A site built largely from β-strands poses a mixed chemical problem: its backbone offers hydrogen bonds, while its side chains set greasy patches beside long, positively charged arms. A binder must cover the former without stranding the latter. Here the target was a DUF1579 domain-containing protein from an Acidobacteriota bacterium, and the binder was a 70-residue miniprotein.

Target sequence: MNSTRARICRFLCLILVLGVCTQGSGQQDTANAPLRLLDHLAGKWAMTGTLGGKPTTHDVEAEWILNREYLHLHEVSRKKKANGAPVYEAIVFIGWDPKAQQFACLWLDSTEAWDFTAHGIMRGKPIGTSIPLVFTVSPSEAFHTTFIYQENNKTWRLLIEDVTNGKSNRFADVRLTPLL

Starting binder: MKYYEIVKSVRVPLPTDNAEDINKAYEQAKALVRADERFKNIKDDDFFAYLAFDDGKLYIDIEVDEKVEE

Folding the sequences together gives this model.
Amino acid sequence: MNSTRARICRFLCLILVLGVCTQGSGQQDTANAPLRLLDHLAGKWAMTGTLGGKPTTHDVEAEWILNREYLHLHEVSRKKKANGAPVYEAIVFIGWDPKAQQFACLWLDSTEAWDFTAHGIMRGKPIGTSIPLVFTVSPSEAFHTTFIYQENNKTWRLLIEDVTNGKSNRFADVRLTPLL
Amino acid sequence: MKYYEIVKSVRVPLPTDNAEDINKAYEQAKALVRADERFKNIKDDDFFAYLAFDDGKLYIDIEVDEKVEE
Repeated sequence: MNSTRARICRFLCLILVLGVCTQGSGQQDTANAPLRLLDHLAGKWAMTGTLGGKPTTHDVEAEWILNREYLHLHEVSRKKKANGAPVYEAIVFIGWDPKAQQFACLWLDSTEAWDFTAHGIMRGKPIGTSIPLVFTVSPSEAFHTTFIYQENNKTWRLLIEDVTNGKSNRFADVRLTPLL
Repeated sequence: MKYYEIVKSVRVPLPTDNAEDINKAYEQAKALVRADERFKNIKDDDFFAYLAFDDGKLYIDIEVDEKVEE
């Protein structure tokens, strides 16, 4: 006979907890836009366009890992070397840093495998539905890598600008389209 | 064969990379695109915004491209 008030009290406490969770959930929802943008990158993609002035096709698979802390991309060129290895391969981790309010990215590939320092972490703040990631190689050289989402067709564009001595050169311009 | 051509490009100075300056520069860049009569009604989804660096300075760039068939 005495548990009805306790159940009502727990229900009301649950409502108050949900109210607090709703307040925290509201803050989480306000903070979730960058994660929702990254979530659009998850999946399997054909990457086509130009890289270093040459037509290229890479396969990309992106998935959330480590309790959705990071989006993991595996990018593999379809073109092979004489020994059968891919001409290009990358493993990329992208996350959102809520403290700094910016994306952070570790890009490991077959050309720059050694940069595990904080210097090797690319960073950038969102611009609309664009994820800019800046990698500073030296005082005179940087790469500006941008993932740009188009919701109408659910595709991405990836632009890479090589900035050397203050002069920008477009190194990559590729589109990611869903694999069937 | 299909290619893409850039048919409009605008560049707006970005004083700092803080979020307020990014938002201001982004809105200014969008306004510059829409000042062109060809693009007065362009949707945000139909252009490409990115961070640019040139001559020691940061910018917000917006490109509009068109698919070209050959």

All structures and binding outcomes below were computed, and none came from measurement.

In the starting model, the binder's second strand lay across the target's strands, its first helix met the target loop from K125 to G128, and its third strand faced a group of target arginines. Each trial altered the best design so far, called the current lead.

Trial 1 made the substitution F53->V in the binder's second strand, where the phenylalanine had rested against target H144 and V163. Carrying it, the binder was predicted to interact more strongly, and the variant became the current lead. V53 kept V163, reached G166 and formed a backbone hydrogen bond to S168. Binder D54 also gained a salt bridge to target K167, while binder D17 lost one to K125. A small, strand-favoring side chain probably let the two backbones approach more closely.

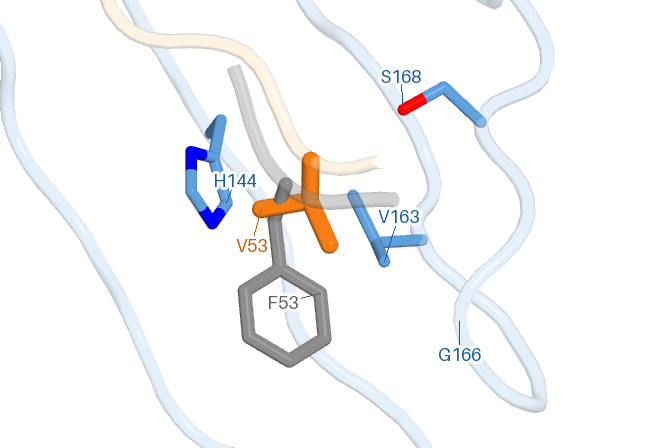
F53->V with target H144, V163, G166 and S168; close-ups show the old side chain in gray, the new one in orange and target residues in blue. Dashes in these pictures mark polar contacts in a single prediction; the text follows the consensus of the predictions, so the two can differ.

Trial 2 tried V53->I, enlarging the valine that touched target V163, G166 and S168. Once it was introduced, the modelled interaction weakened, so valine stayed. I53 leaned on H144 and V163, as phenylalanine had, and both the S168 hydrogen bond and the salt bridge to K167 disappeared. Isoleucine also favors strands, so size seemed the likelier issue: one extra carbon may have held the backbones apart.

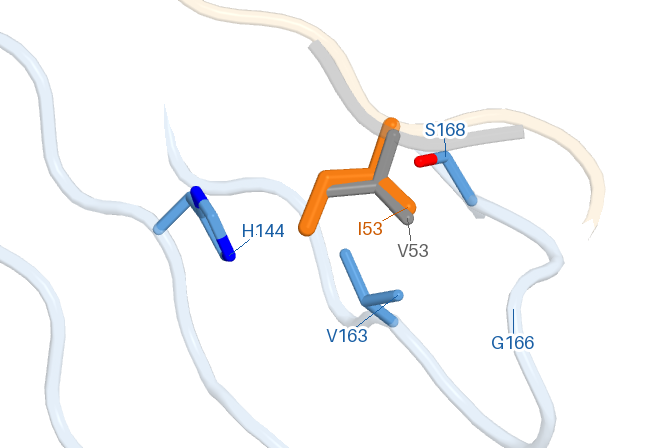
V53->I with target H144, V163, G166 and S168.

Trial 3 made Y50->F in the same strand. The tyrosine had lain on target T146 and L159 and hydrogen-bonded to R170. Owing to this substitution, the predicted complex strengthened, and the variant became the current lead. F50 gave up the hydrogen bond but added I148 to its packing partners. Without the hydroxyl, the ring may have settled better onto this mostly nonpolar patch. A hydrogen bond can be worth little when both partners must shed water to form it.

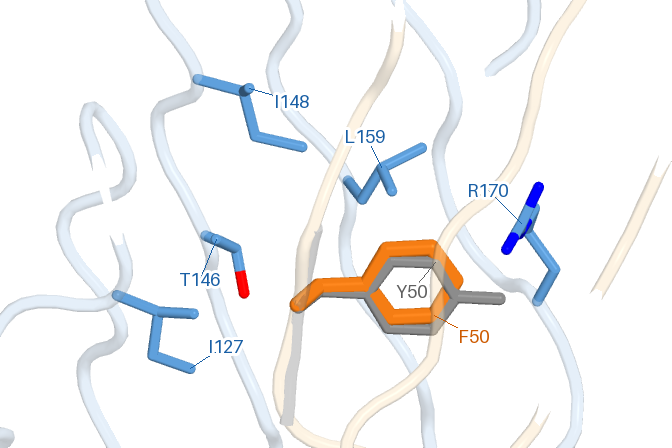
Y50->F with target I127, T146, I148, L159 and R170.

Trial 4 combined I22->Y + D65->K. Binder I22, in the first helix, had touched target K125, and D65, in the third strand, had paired with R175. The computed result was a large regression from the current lead. No reliable binding arrangement emerged, leaving no new contacts to read. Tyrosine may have crowded the target loop, or lysine may have repelled the arginine, but the pair could not separate these possibilities.

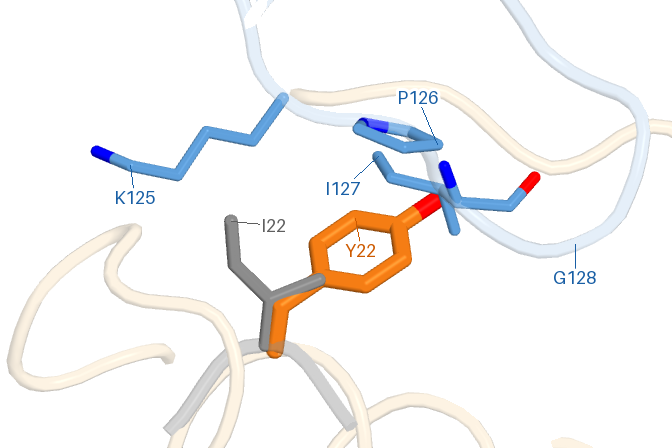
I22->Y, overlaid on the lead's pose, with target K125, P126, I127 and G128.

Trial 5 made A19->G in the first helix, where alanine had only grazed target K125. The variant kept about the same predicted affinity and was not adopted. Glycine grazed K125 too, while binder L51 shifted from target H144 to I127 and P132. The lost methyl group had apparently contributed little.

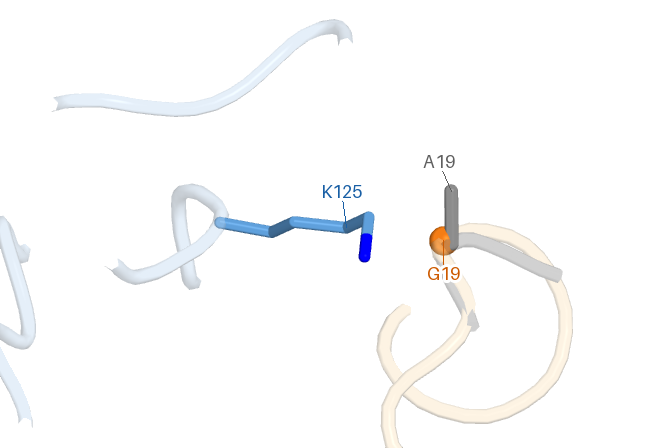
A19->G with target K125.

Trial 6 introduced F50->N, replacing the ring that covered target T146, I148 and L159. By the model's reckoning, this variant was a far weaker binder than the current lead, and it could not be placed on the target with confidence. Short, polar asparagine presumably could not cover a patch that either aromatic residue had reached.

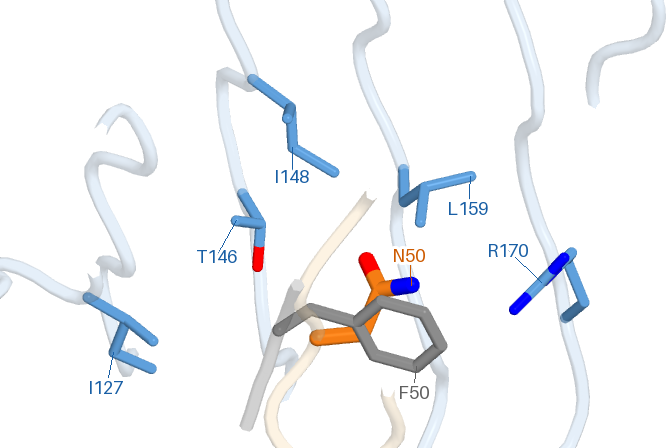
F50->N, overlaid on the lead's pose, with target I127, T146, I148, L159 and R170.

Trial 7 combined D46->N + F48->E. Binder D46, in the loop before the second strand, had hydrogen-bonded to target N152, and F48 had lain against I148, Q150 and R157. Carrying both, the binder was predicted to interact far more weakly, and its position became uncertain. Replacing a broad ring with a charge beside I148 was a plausible cause, even with an arginine nearby, though neither substitution was tested alone.

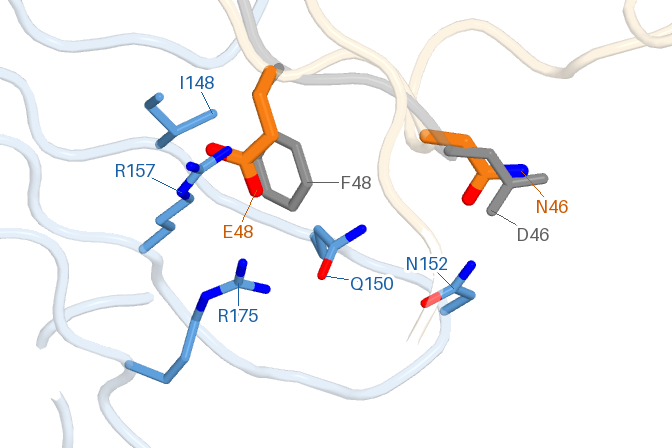
D46->N + F48->E, overlaid on the lead's pose, with target I148, Q150, N152, R157 and R175.

Trial 8 paired F50->L + E63->H. F50 had covered target T146, I148 and L159, while E63, in the third strand, had formed salt bridges with R157 and R170. Once both were introduced, the modelled interaction weakened sharply. L50 reached only T146, H63 found no lasting partner, and binder D45 and D46 lost hydrogen bonds to target Q150 and N152. New contacts elsewhere did not compensate. Thinner packing and lost charge pairing could both have contributed.

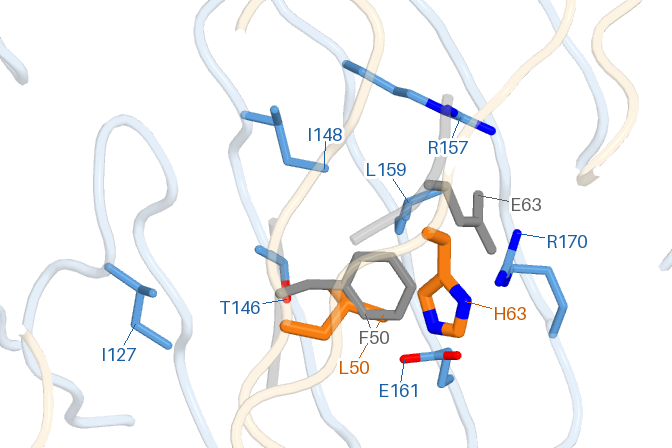
F50->L + E63->H with target I127, T146, I148, R157, L159, E161 and R170.

Trial 9 made D45->I. This loop aspartate had nestled against target Q150, E151 and N152, with hydrogen bonds to each. The predicted complex held about as well as before, and the current lead stayed. I45 merely brushed N152, but binder D44 gained a backbone hydrogen bond to N152 and D46 bonded to Q150. The neighbors seemed to take over, showing how a well-connected residue can still be replaceable.

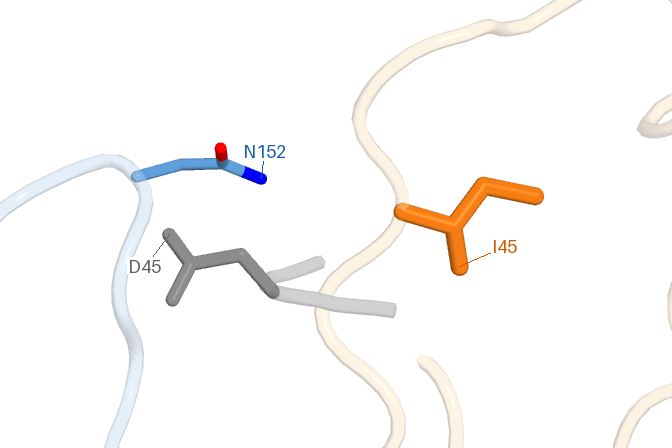
D45->I, with the earlier binder overlaid on the new pose, beside target N152.

Trial 10 tested D65->A, removing the third-strand acid that paired with target R175. The computed result was essentially no change from the current lead, which was retained. A65 scarcely reached R175, while binder I22 and L51 picked up target I127 and V53 added a hydrogen bond between its backbone and that of S168. Either the salt bridge was worth little, or these adjustments offset its loss.

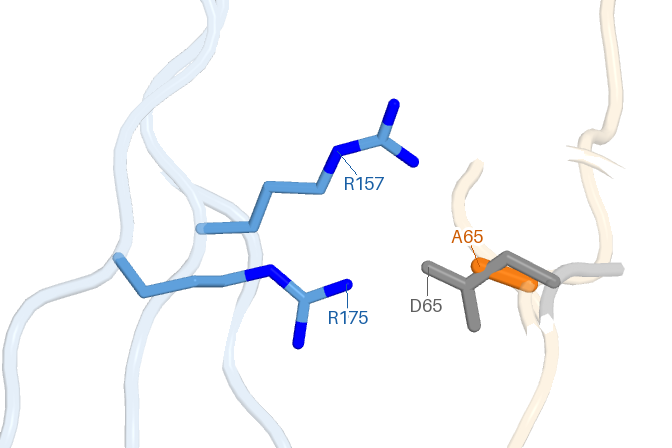
D65->A with target R157 and R175.

Trial 11 made I22->W, where the helix isoleucine had touched target K125. The variant lost predicted affinity and was set aside. Yet W22 lay against both K125 and I127 and hydrogen-bonded to the backbone of P126. These contacts did not explain the loss, although fitting so large a ring may have strained the helix or the target loop.

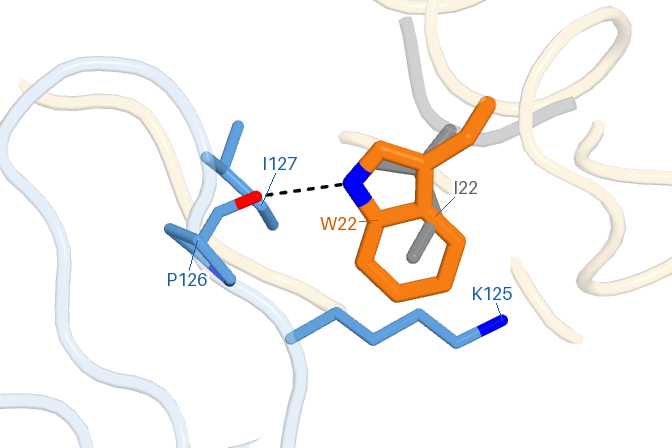
I22->W with target K125, P126 and I127.

Trial 12 combined F48->M + A49->F in the second strand. F48 had lain against target I148, Q150 and R157, and A49 had made a backbone hydrogen bond to S130. By the model's reckoning, the variant bound far more weakly than the current lead. M48 kept the same partners, and F49 kept the hydrogen bond while adding I127, but binder D45 lost bonds to Q150 and E151. Flexible methionine may have packed less well, or the new ring may have nudged the strand; neither could be singled out.

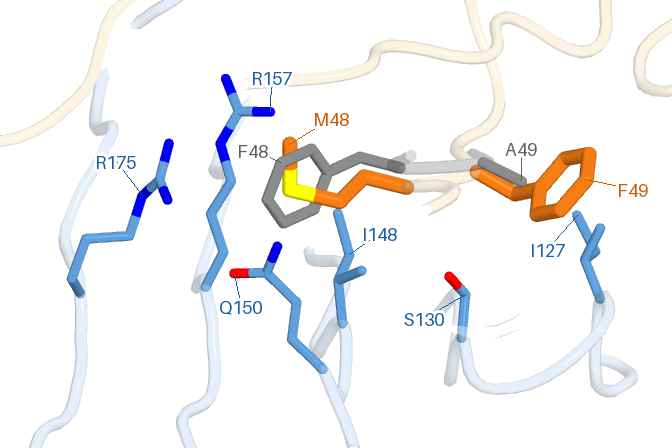
F48->M + A49->F with target I127, S130, I148, Q150, R157 and R175.

Trial 13 made D46->E, lengthening the loop acid that had hydrogen-bonded to target N152. Carrying it, the binder roughly matched the current lead in predicted strength and did not replace it. E46 only skimmed Q150 and N152, and binder D45 rearranged its hydrogen bonds. The original bond from D46 therefore appeared dispensable.

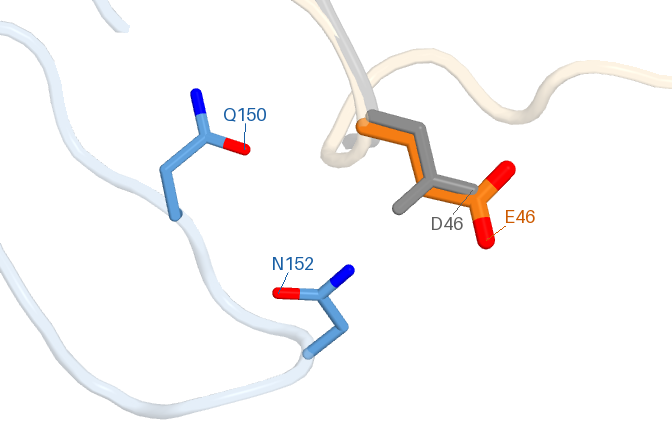
D46->E with target Q150 and N152.

Trial 14 tried D45->M, again at the aspartate bonded to target Q150, E151 and N152. Once it was introduced, the modelled interaction weakened, and aspartate stayed. M45 touched E151 and N152 without hydrogen bonds. Since isoleucine had been tolerated, losing the acid could not be the whole reason. The difference may have been that no neighbors supplied replacement bonds this time.

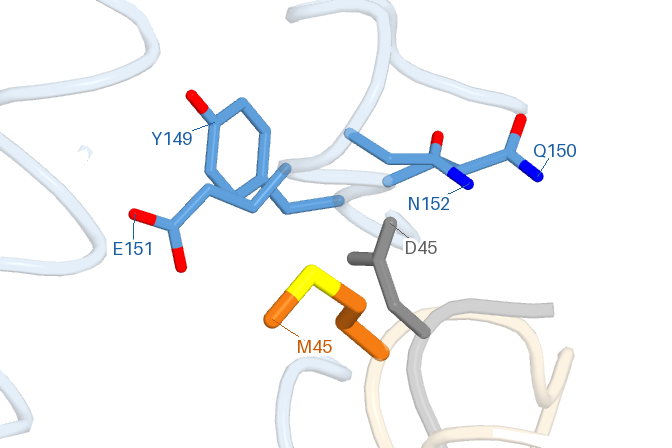
D45->M with target Y149, Q150, E151 and N152.

Trial 15 made E63->K, reversing the charge that had paired with target R157 and R170. Owing to this substitution alone, the predicted complex weakened greatly, and the variant was dropped. K63 sat close to the like charge of R170, and binder D17 and D45 lost backbone hydrogen bonds to K125 and Q150. Trading attraction for repulsion probably unsettled the wider interface, in keeping with the poor result when E63 was replaced in trial 8.

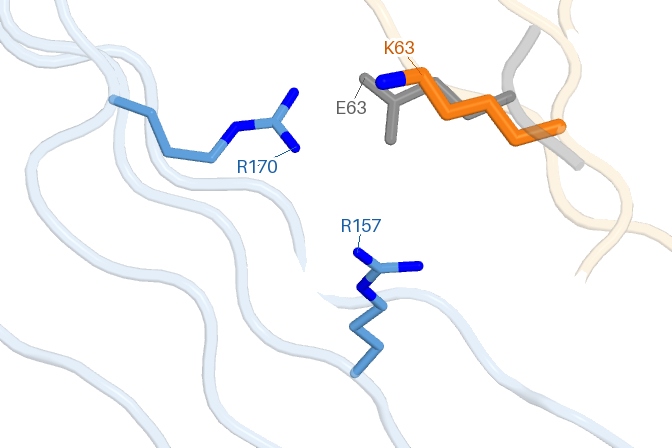
E63->K with target R157 and R170.

Trial 16 combined Y26->H + A52->S. Binder Y26, in the first helix, had rested on target I127 and G128, while A52, in the second strand, had no consistent contact. The computed result was an improvement, and the variant became the current lead. H26 kept only I127, and S52 lightly touched S168. Binder I22 gained I127, and L51 moved from H144 to I127 and P132. A smaller ring may have eased the helix's fit, but similar shifts had accompanied neutral trials, and neither substitution could be credited alone.

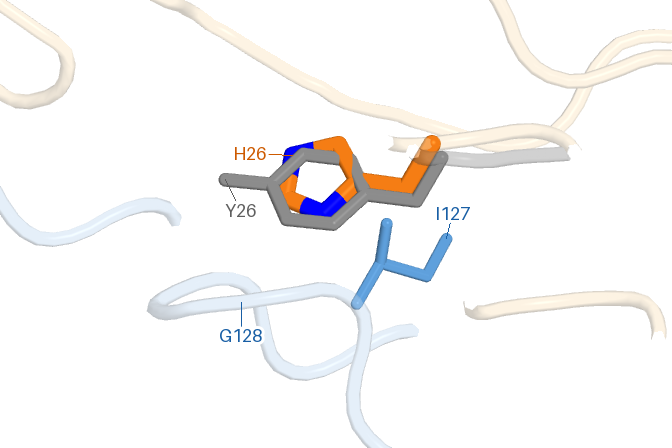
Y26->H with target I127 and G128.

Trial 17 made D65->E, extending the acid paired with target R175. The variant kept about the same predicted affinity and was not carried forward. E65 formed salt bridges with both R157 and R175 but also approached target D173. The added attraction and repulsion may have cancelled, or, as alanine had suggested, this position simply mattered little.

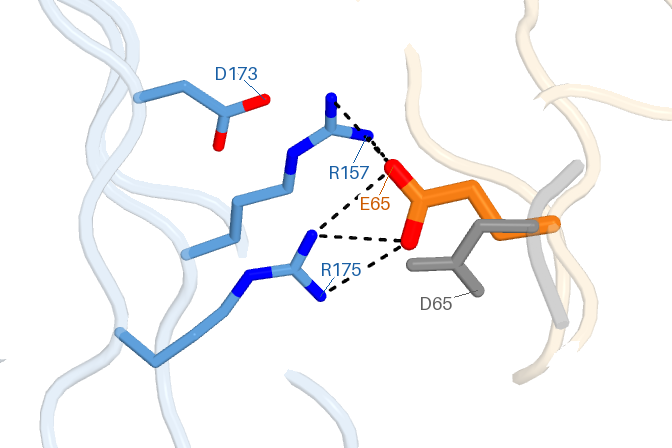
D65->E with target R157, D173 and R175.

The best design was the one from trial 16, carrying Y26->H + Y50->F + A52->S + F53->V. It was predicted to bind far better than the starting design, with a confidently modelled interface.

Final binder: MKYYEIVKSVRVPLPTDNAEDINKAHEQAKALVRADERFKNIKDDDFFAFLSVDDGKLYIDIEVDEKVEE

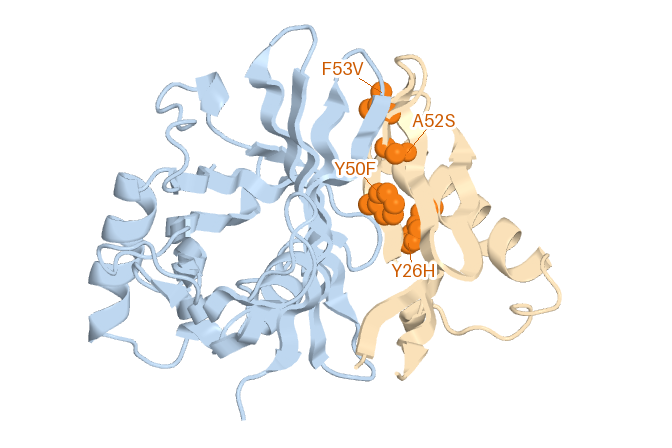
The whole final complex, with the target in pale blue, the binder in pale orange and side chains that differ from the start as orange spheres.

Taken together, the predictions favored an interface carried by the binder's second strand and a well-placed acid in its third. Position 50 did best with phenylalanine over target T146 and L159, ahead of tyrosine and far ahead of asparagine. Position 53 did best with compact valine, which allowed backbone bonding to target S168. Position 63 favored glutamate facing target R157 and R170. F48, against target I148, Q150 and R157, looked worth keeping, although it was only ever changed alongside another residue. H26 and S52 were favored as a pair, with the helix resting on target I127.

Binder positions 19, 46 and 65 tolerated the single substitutions tried, and position 45 accepted isoleucine but not methionine. The predictions argued against a positive charge at 63, a short polar side chain at 50, and extra bulk at 22 or 53, even where that bulk brought additional contacts.